# Shaping an antibody against a DUF6968 family protein

A phenylalanine flanked by arginines sits on a helix of the target, a DUF6968 family protein from Pseudomonadota. The binding site runs from this helix across a neighbouring strand and loop toward the N-terminus.

Target sequence: MPSQIFAAERIWFAVAPDGTEHEVVVAIGPPTKAERGEWRSVASVGCLETATHSIAGIDSWQAIELAMRFSARRIGHFAEIGWRFYWERGGELATAQDLACVS

The binder is an antibody Fv, numbered sequentially along each chain.

Starting design: VH: EVQLVESGGGLVQPGGSLRLSCAASGFTLDIFVMHWVRQAPGKGLEWVGWIIAFIGSTDYADSVKGRFTISADTSKNTAYLQMNSLRAEDTAVYYCARDENPDNYWGQGTLVTVSS VL: DIQMTQSPSSLSASVGDRVTITCRASQDVRNYLAWYQQKPGKAPKLLIYSASNLASGVPSRFSGSGSGTDFTLTISSLQPEDFATYYCQQSDSTPLTFGQGTKVEIK

Modelled complex:
């Protein structure tokens, strides 16, 4: 039984600093209310990190918002260290701004 | 280079409190997921919790919820583990770790002994 | 909580042996499975992430396989520096959980 269903995702073509090519799936899970009353949305940056992360918010809106901000900030970090992200091979550059529309 | 140095361990009585520090160098910790993991003497590894400082998000293992608090002071590039209501079963070496593939960095740990 | 069960809990082996350690999750963790090596008095060291990918600087004699609930760490030809305790860890969901460990001893 898959325990993880994503509510939103972006699938990008990525080039690592060493020139190797990757598919990177940035994904956000539906917000759920946790046992202790906080809301949580799962954030994944695909193969760029070891784990998915269950992001806490005070409500379902904030959980999603913070998950998107986390994902955008992490992608920004990978761009700073030399990763390049594209909407598709040969296409437009994708950036952290595409994950969090409000800067 | 990237280094993590834990400090603040020591001997404390049951019911007492202690604050551990994880000083980071070689990177700015606020955008990384920073973990605390402990290991009781002669036992296996147990995840304690994590913090993502820039969004203020934390999570904890059930065994420590309500007693332990993870925080960060980004101006000092340091994460903290505040431990309250300590019990004998909290005796362990406490590690901090930074998660990022393919590199994963751990400190060398600090020992906390909870004993009368 | 997702329980991680390692097998065996310990083993004795000689240099040059092929060593296999298994890890079972109590529910599907997809490929969010890591393997760590730990020597006495030292912090754990990441060997394998995402079930099958080698971490930086890890020799190719280490390999990981599996997905879902059943995972395997293999050391193709055991070396003297490989005598240590090995842990699997799931990172699909919190609380993150480790297996109980497998101690690999000489002889």
């Amino acid at each position: 039984m898959p325990s993880q269903i994503f509510a939103a995702e972006r699938i990008w073509f990525a080039v690592a600093p060493d020139g190797t090519e990757h598919e990177v799936v940035v994904a956000i899970g539906p917000p759920t209310k946790a046992e202790r009353g906080e809301w949580r949305s799962v954030a994944s940056v695909g193969c760029l990190e070891t784990a998915t992360h269950s992001i806490a918010g005070i409500d379902s809106w904030q959980a999603i918002e913070l998950a998107m901000r986390f994902s955008a900030r992490r992608i920004g970090h990978f761009a700073e260290i030399g990763w390049r992200f594209y909407w598709e091979r040969g296409g437009e550059l994708a950036t952290a701004q595409d994950l969090a529309c409000v800067s | 280079e990237v280094q993590l140095v834990e400090s603040g361990g020591g001997l404390v009585q049951p019911g007492g409190s202690l604050r551990l520090s994880c000083a980071a160098s070689g990177f700015t910790l606020d955008i990384f997921v920073m973990h605390w993991v402990r290991q009781a003497p002669g036992k296996g590894l147990e995840w304690v919790g994590w913090i993502i400082a820039f969004i203020g998000s934390t999570d904890y293992a059930d065994s420590v919820k309500g007693r332990f608090t993870i925080s960060a002071d980004t101006s000092k590039n340091t994460a903290y583990l505040q431990m309250n209501s300590l019990r004998a079963e909290d005796t362990a070496v406490y590690y901090c770790a930074r998660d990022e593939n393919p590199d994963n960095y751990w400190g060398q740990g600090t020992l906390v002994t909870v004993s009368s | 909580d997702i329980q991680m069960t390692q097998s065996p809990s310990s083993l004795s082996a000689s240099v040059g042996d092929r060593v296999t350690i298994t890890c079972r999750a109590s529910q599907d963790v997809r490929n969010y499975l890591a393997w760590y090596q730990q020597k006495p008095g030292k912090a754990p060291k990441l060997l394998i992430y995402s079930a099958s990918n080698l971490a930086s600087g890890v020799p190719s004699r280490f390999s990981g396989s599996g997905s879902g609930t059943d995972f395997t760490l293999t050391i193709s030809s055991l070396q003297p520096e490989d005598f240590a305790t090995y842990y699997c860890q799931q990172s699909d969901s919190t609380p993150l959980t480790f297996g109980q460990g497998t101690k690999v001893e000489i002889k």

All structures and binding effects here are computed predictions, not laboratory measurements. Each variant is built on, and compared with, the working design, meaning the best one so far.

## CDR-H2 and the target surface beneath it

Would ordering heavy-chain W to Y at position 50 give me a better binder than I have now?

Result: Yes, a better binder is predicted. In CDR-H2, W50 rests against the target's S54, whereas tyrosine hydrogen-bonds to that residue's backbone. Its hydroxyl probably suits the exposed polar groups of this strand. The edit joins the working design.

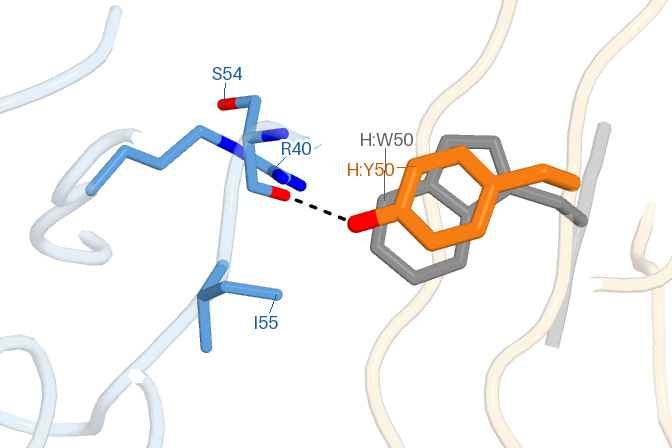
Heavy-chain W to Y at position 50 beside target R40, S54 and I55, with the old side chain gray, the new one orange and target residues blue. The close-ups each come from a single predicted structure, whose polar contacts are dashed; a bond that most other predictions lack is treated as absent in the text.

For heavy-chain D to Y at position 59, which way does binding move?

Result: Downward; predicted binding deteriorates. D59, in CDR-H2, forms a salt bridge with the target's R40. Tyrosine lies against target R40 and S54 but carries no charge, and its bulky ring seems a poor exchange for the ion pair.

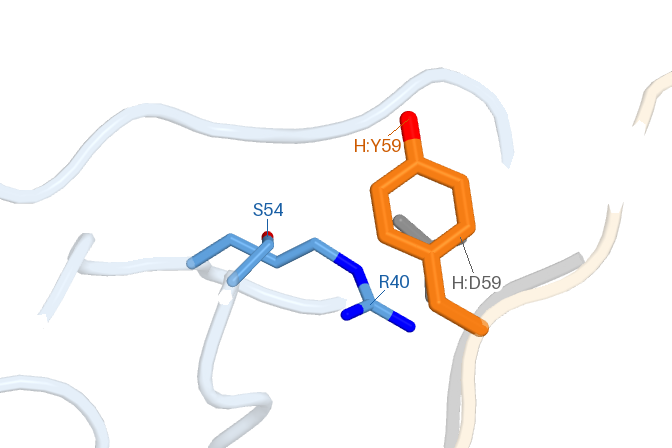
Heavy-chain D to Y at position 59, with target R40 and S54.

Should I expect heavy-chain I to Y at position 52 to leave binding intact, or change it?

Result: Change it, much for the worse, in the prediction. I52 of CDR-H2 makes a hydrophobic contact with the target's F70. The variant yields no reliable bound structure, so its contacts are unknown; tyrosine may simply be too large here.

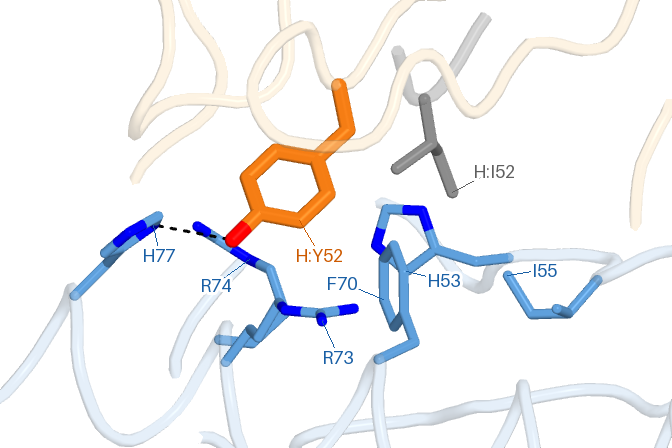
Heavy-chain I to Y at position 52, with target H53, I55, F70, R73, R74 and H77.

Would heavy-chain Y to H at position 50, with D to P at position 59, be expected to raise or lower binding?

Result: Lower it sharply, most likely. These CDR-H2 edits replace the tyrosine bonded to the target's S54 backbone and the aspartate paired with its R40. Histidine has less reach and proline constrains the backbone, but no dependable complex emerges, and neither edit can be singled out.

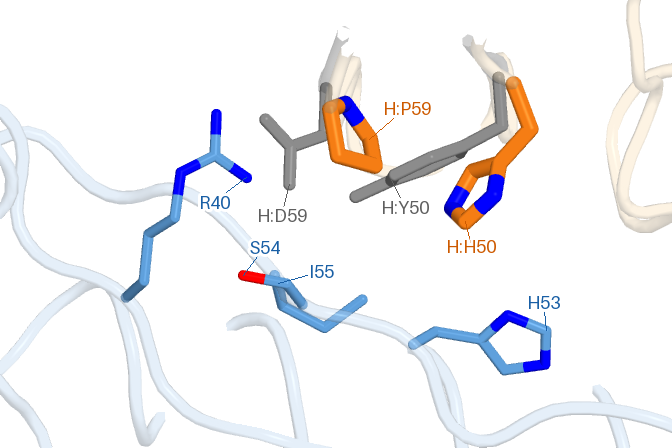
Heavy-chain Y to H at position 50 and D to P at position 59, laid onto the earlier design's pose, with target R40, H53, S54 and I55.

## The target helix and adjoining strand

Is it true that heavy-chain I to A at position 31 would leave binding unaffected?

Result: No, predicted binding drops. I31 in CDR-H1 leans on the target's R73 and H77. Alanine keeps the backbone hydrogen bond to target R74 but is too short for that packing. A new salt bridge from heavy-chain D30 to target R73 apparently fails to compensate.

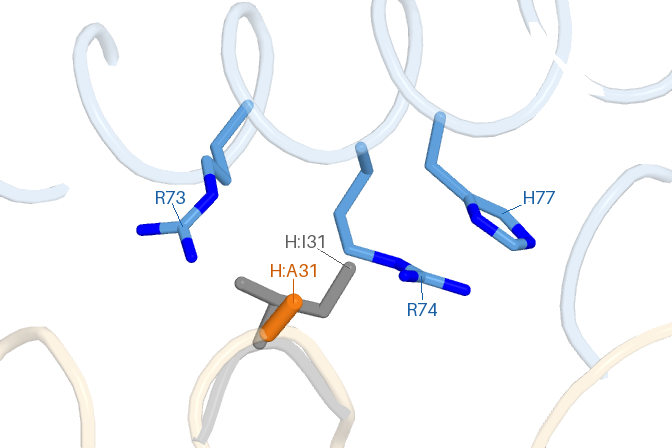
Heavy-chain I to A at position 31, with target R73, R74 and H77.

Does the variant with heavy-chain F to H at position 54 bind less well than the working design?

Result: Yes, far less well, as modelled. F54 in CDR-H2 nestles against the target's R69, F70 and R73, while histidine retains only R73. A smaller, more polar ring probably cannot cover this patch of aromatic surface and arginine stems.

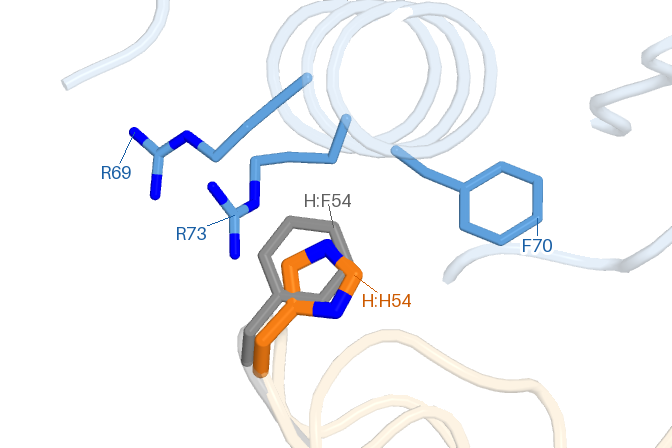
Heavy-chain F to H at position 54, with target R69, F70 and R73.

Would ordering heavy-chain E to Y at position 100, with light-chain Q to S at position 89, give me a better binder?

Result: No, a much worse one is predicted. E100 in CDR-H3 forms a salt bridge with the target's R74, hydrogen-bonds to its H77 and touches its F78. Q89 in CDR-L3 only grazes target T50. Losing the acid is the likelier cause, but the edits come together and the variant cannot be placed on the target with confidence.

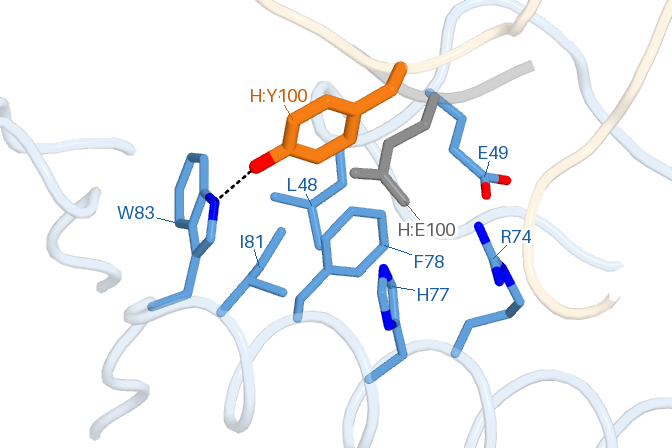
Heavy-chain E to Y at position 100, with target L48, E49, R74, H77, F78, I81 and W83.

In which direction, if any, does heavy-chain S to E at position 57 shift binding?

Result: Steeply downward, by prediction. S57 in CDR-H2 hydrogen-bonds to the backbone of the target's A56. No trustworthy binding arrangement is found with glutamate, whose long, charged side chain may not fit so close to the strand.

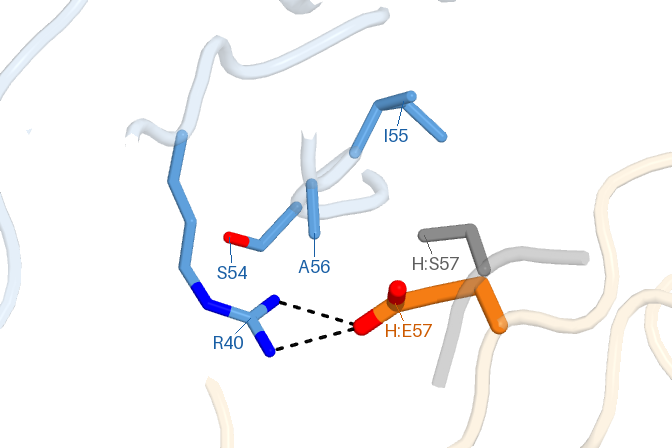
Heavy-chain S to E at position 57, with target R40, S54, I55 and A56.

## CDR-L3 and the heavy-chain loops

Should I expect heavy-chain D to Q at position 59, with light-chain D to G at position 92, to leave binding intact, or change it?

Result: Leave it intact, according to the prediction. Heavy-chain Q59 still touches the target's R40, without the salt bridge. In CDR-L3, G92 gives up a hydrogen bond to target S3 but keeps its backbone bond to T52. New light-chain contacts with target S3, F6 and T50 may offset the losses, so the salt bridge appears dispensable in this combination. Neither edit is kept.

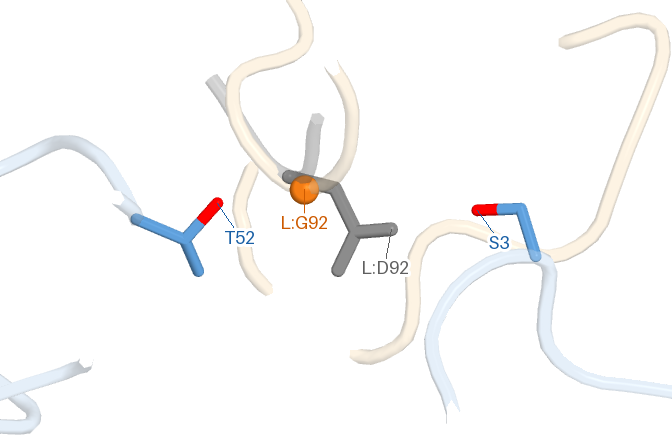
Light-chain D to G at position 92, with target S3 and T52.

Would heavy-chain F to Y at position 32 be expected to raise or lower binding?

Result: Neither; predicted binding is about unchanged. Both rings at this CDR-H1 position lie against the target's R74. Tyrosine trades packing on target H77 for a hydrogen bond to it, while light-chain contacts near the target's N-terminus shift. The exchange seems even, and F32 stays.

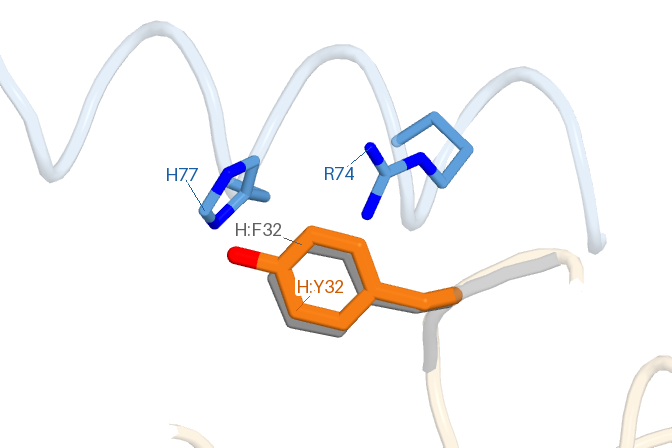
Heavy-chain F to Y at position 32, with target R74 and H77.

Is it true that heavy-chain F to Q at position 54, with I to V at position 55, would leave binding unaffected?

Result: No, binding is predicted to drop. Valine preserves this CDR-H2 position's contacts with the target's I55 and L66. Glutamine, like histidine earlier, holds target R73 but lets go of R69 and F70, and heavy-chain I31 also slips off R73. The missing phenyl ring is the likelier cause, though the edits are not separated.

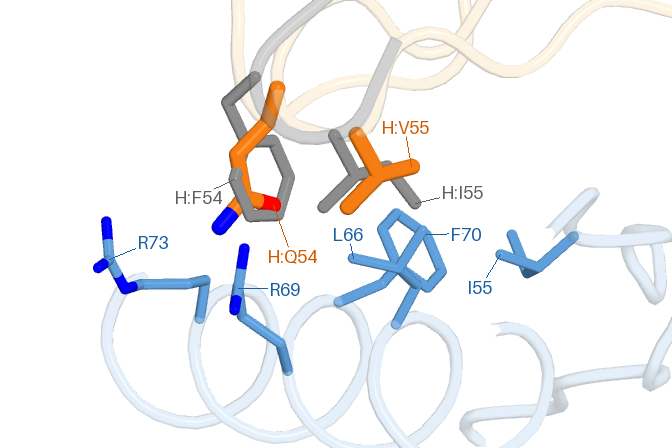
Heavy-chain F to Q at position 54 and I to V at position 55, with target I55, L66, R69, F70 and R73.

Does the variant with light-chain S to T at position 91 bind less well than the working design?

Result: No, it is predicted to bind better. Like serine, threonine at this CDR-L3 position hydrogen-bonds to the backbone of the target's T50 and touches A51. It also packs against T50, suggesting that its extra methyl fills a small gap. Light-chain Y49 gains contact with target C47 as well. The edit joins the working design.

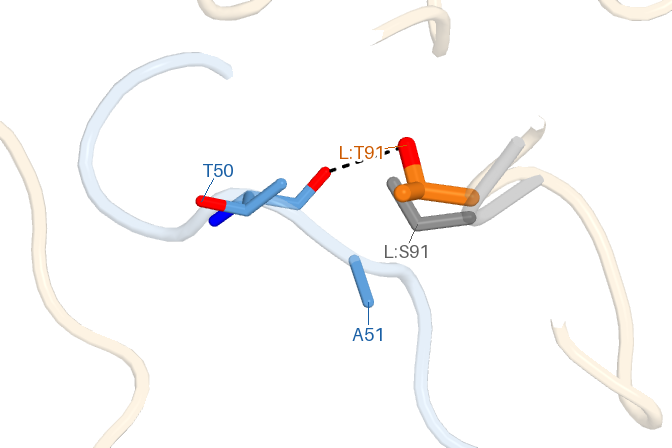
Light-chain S to T at position 91, with target T50 and A51.

## CDR-H3 and the surrounding loops

Would ordering heavy-chain D to N at position 99, with E to H at position 100, give me a better binder?

Result: No, the prediction is for a far worse binder. N99 removes a negative charge near the target's E49 and still bonds to T50, but loses D99's hydrogen bonds to the T50 and A51 backbone. H100 keeps contact with target F78 while losing R74 and H77. Either change could weaken CDR-H3's polar network.

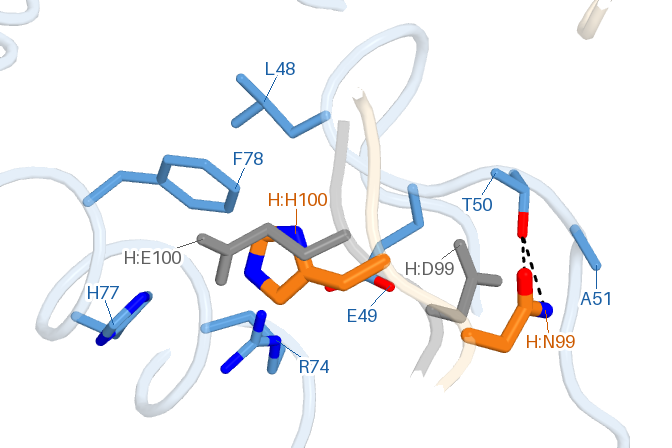
Heavy-chain D to N at position 99 and E to H at position 100, with target L48, E49, T50, A51, R74, H77 and F78.

For heavy-chain F to Y at position 54, with N to F at position 101, which way does binding move?

Result: Downward; computed binding deteriorates greatly. Y54 stays against the target's F70 and R73 and adds a hydrogen bond to the F70 backbone. In CDR-H3, F101 reaches target F78 and W83 but forfeits asparagine's hydrogen bonds to C47, E49 and T50. Heavy-chain E100 also loses its salt bridge. Disruption of CDR-H3 is the plausible cause, though neither edit is tested alone.

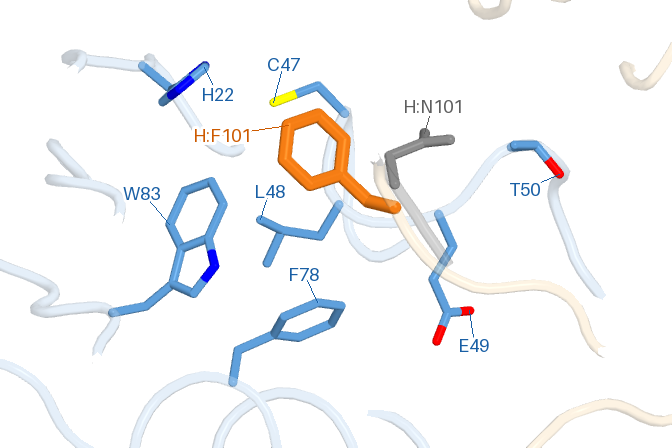
Heavy-chain N to F at position 101, with target H22, C47, L48, E49, T50, F78 and W83.

Should I expect light-chain R to E at position 30 to leave binding intact, or change it?

Result: Change it, for the worse, as modelled. R30 in CDR-L1 lies along the target's Q4 and F6 and hydrogen-bonds to the Q4 backbone. Glutamate still bonds to Q4 but loses the packing, perhaps because it lacks arginine's reach and flat tip.

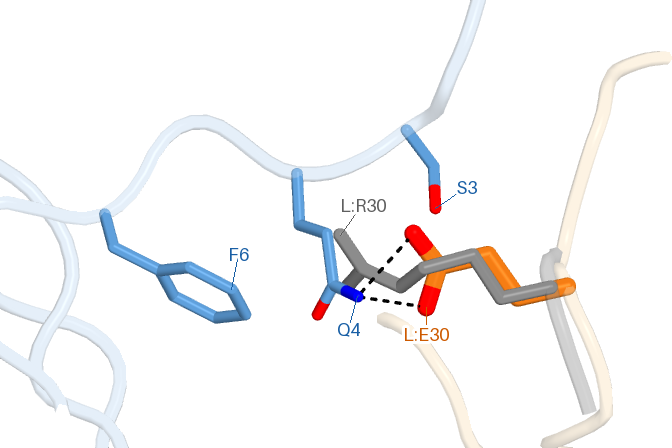
Light-chain R to E at position 30, with target S3, Q4 and F6.

Would heavy-chain E to R at position 100 be expected to raise or lower binding?

Result: Lower it greatly, most likely. Arginine abandons the target's R74, H77 and F78 and bonds to the L48 backbone instead, while neighbouring contacts rearrange. This edit stands alone, so it supports what the paired edits suggest: the position wants an acid opposite target R74.

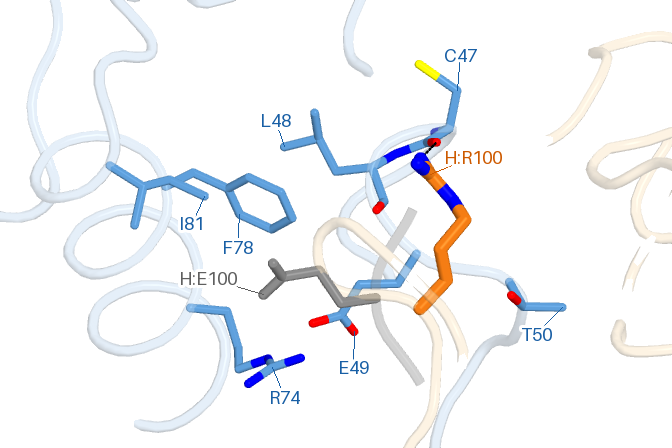
Heavy-chain E to R at position 100, with target C47, L48, E49, T50, R74, F78 and I81.

Is it true that heavy-chain V to P at position 33, with light-chain D to Y at position 92, would leave binding unaffected?

Result: No, predicted binding rises greatly. In CDR-H1, proline keeps valine's contacts with the target's H53 and F70, adds E49, and may stiffen the loop. Light-chain Y92 exchanges contacts with target S3 and Q4 for hydrophobic packing on I5, keeping its backbone bond to T52. Heavy-chain H35 gains a hydrogen bond to target H53, while light-chain R30 releases Q4. The credit cannot be divided, and both edits join the working design.

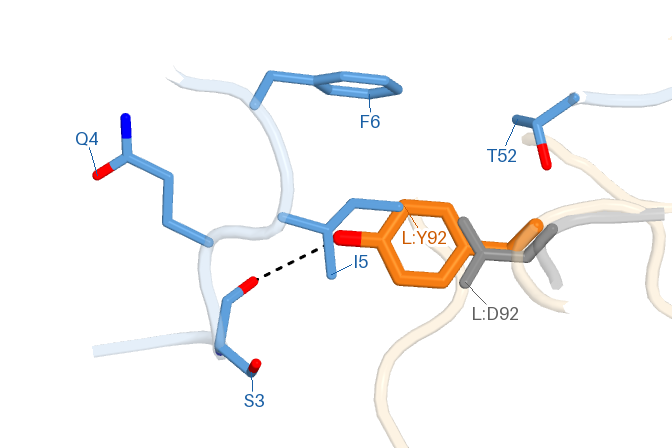
Light-chain D to Y at position 92, with target S3, Q4, I5, F6 and T52.

## What this target wants

The best design overall carries heavy-chain P33 and Y50 with light-chain T91 and Y92. It is predicted to bind far better than the starting design, through a confidently modelled interface.

Final design: VH: EVQLVESGGGLVQPGGSLRLSCAASGFTLDIFPMHWVRQAPGKGLEWVGYIIAFIGSTDYADSVKGRFTISADTSKNTAYLQMNSLRAEDTAVYYCARDENPDNYWGQGTLVTVSS VL: DIQMTQSPSSLSASVGDRVTITCRASQDVRNYLAWYQQKPGKAPKLLIYSASNLASGVPSRFSGSGSGTDFTLTISSLQPEDFATYYCQQTYSTPLTFGQGTKVEIK

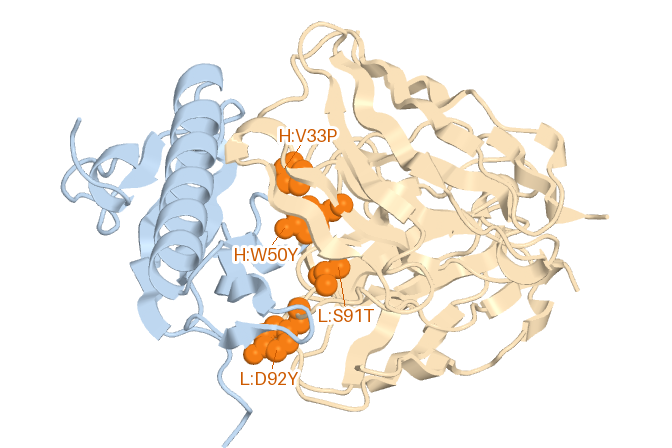
The whole final complex, with the target pale blue, the binder pale orange and side chains that differ from the start as orange spheres.

On the target's helix, the predictions favor hydrophobic cover from heavy-chain I31, I52 and F54, with either F or Y at position 32, and an acid at position 100 facing target R74. Along the strand and loop, they favor side chains that hydrogen-bond to the target's backbone: heavy-chain Y50, S57 and light-chain T91, and probably heavy-chain D99 and N101. Heavy-chain D59 suits target R40, although glutamine is tolerated in one combination. Light-chain R30 is preferred to glutamate near target F6, and heavy-chain P33 and light-chain Y92 are favored as a pair.

The predictions argue against trimming heavy-chain position 31, putting smaller polar residues at 54, placing tyrosine at 52 or 59, lengthening 57 into an acid, or trading CDR-H3's polar contacts for aromatic bulk or positive charge.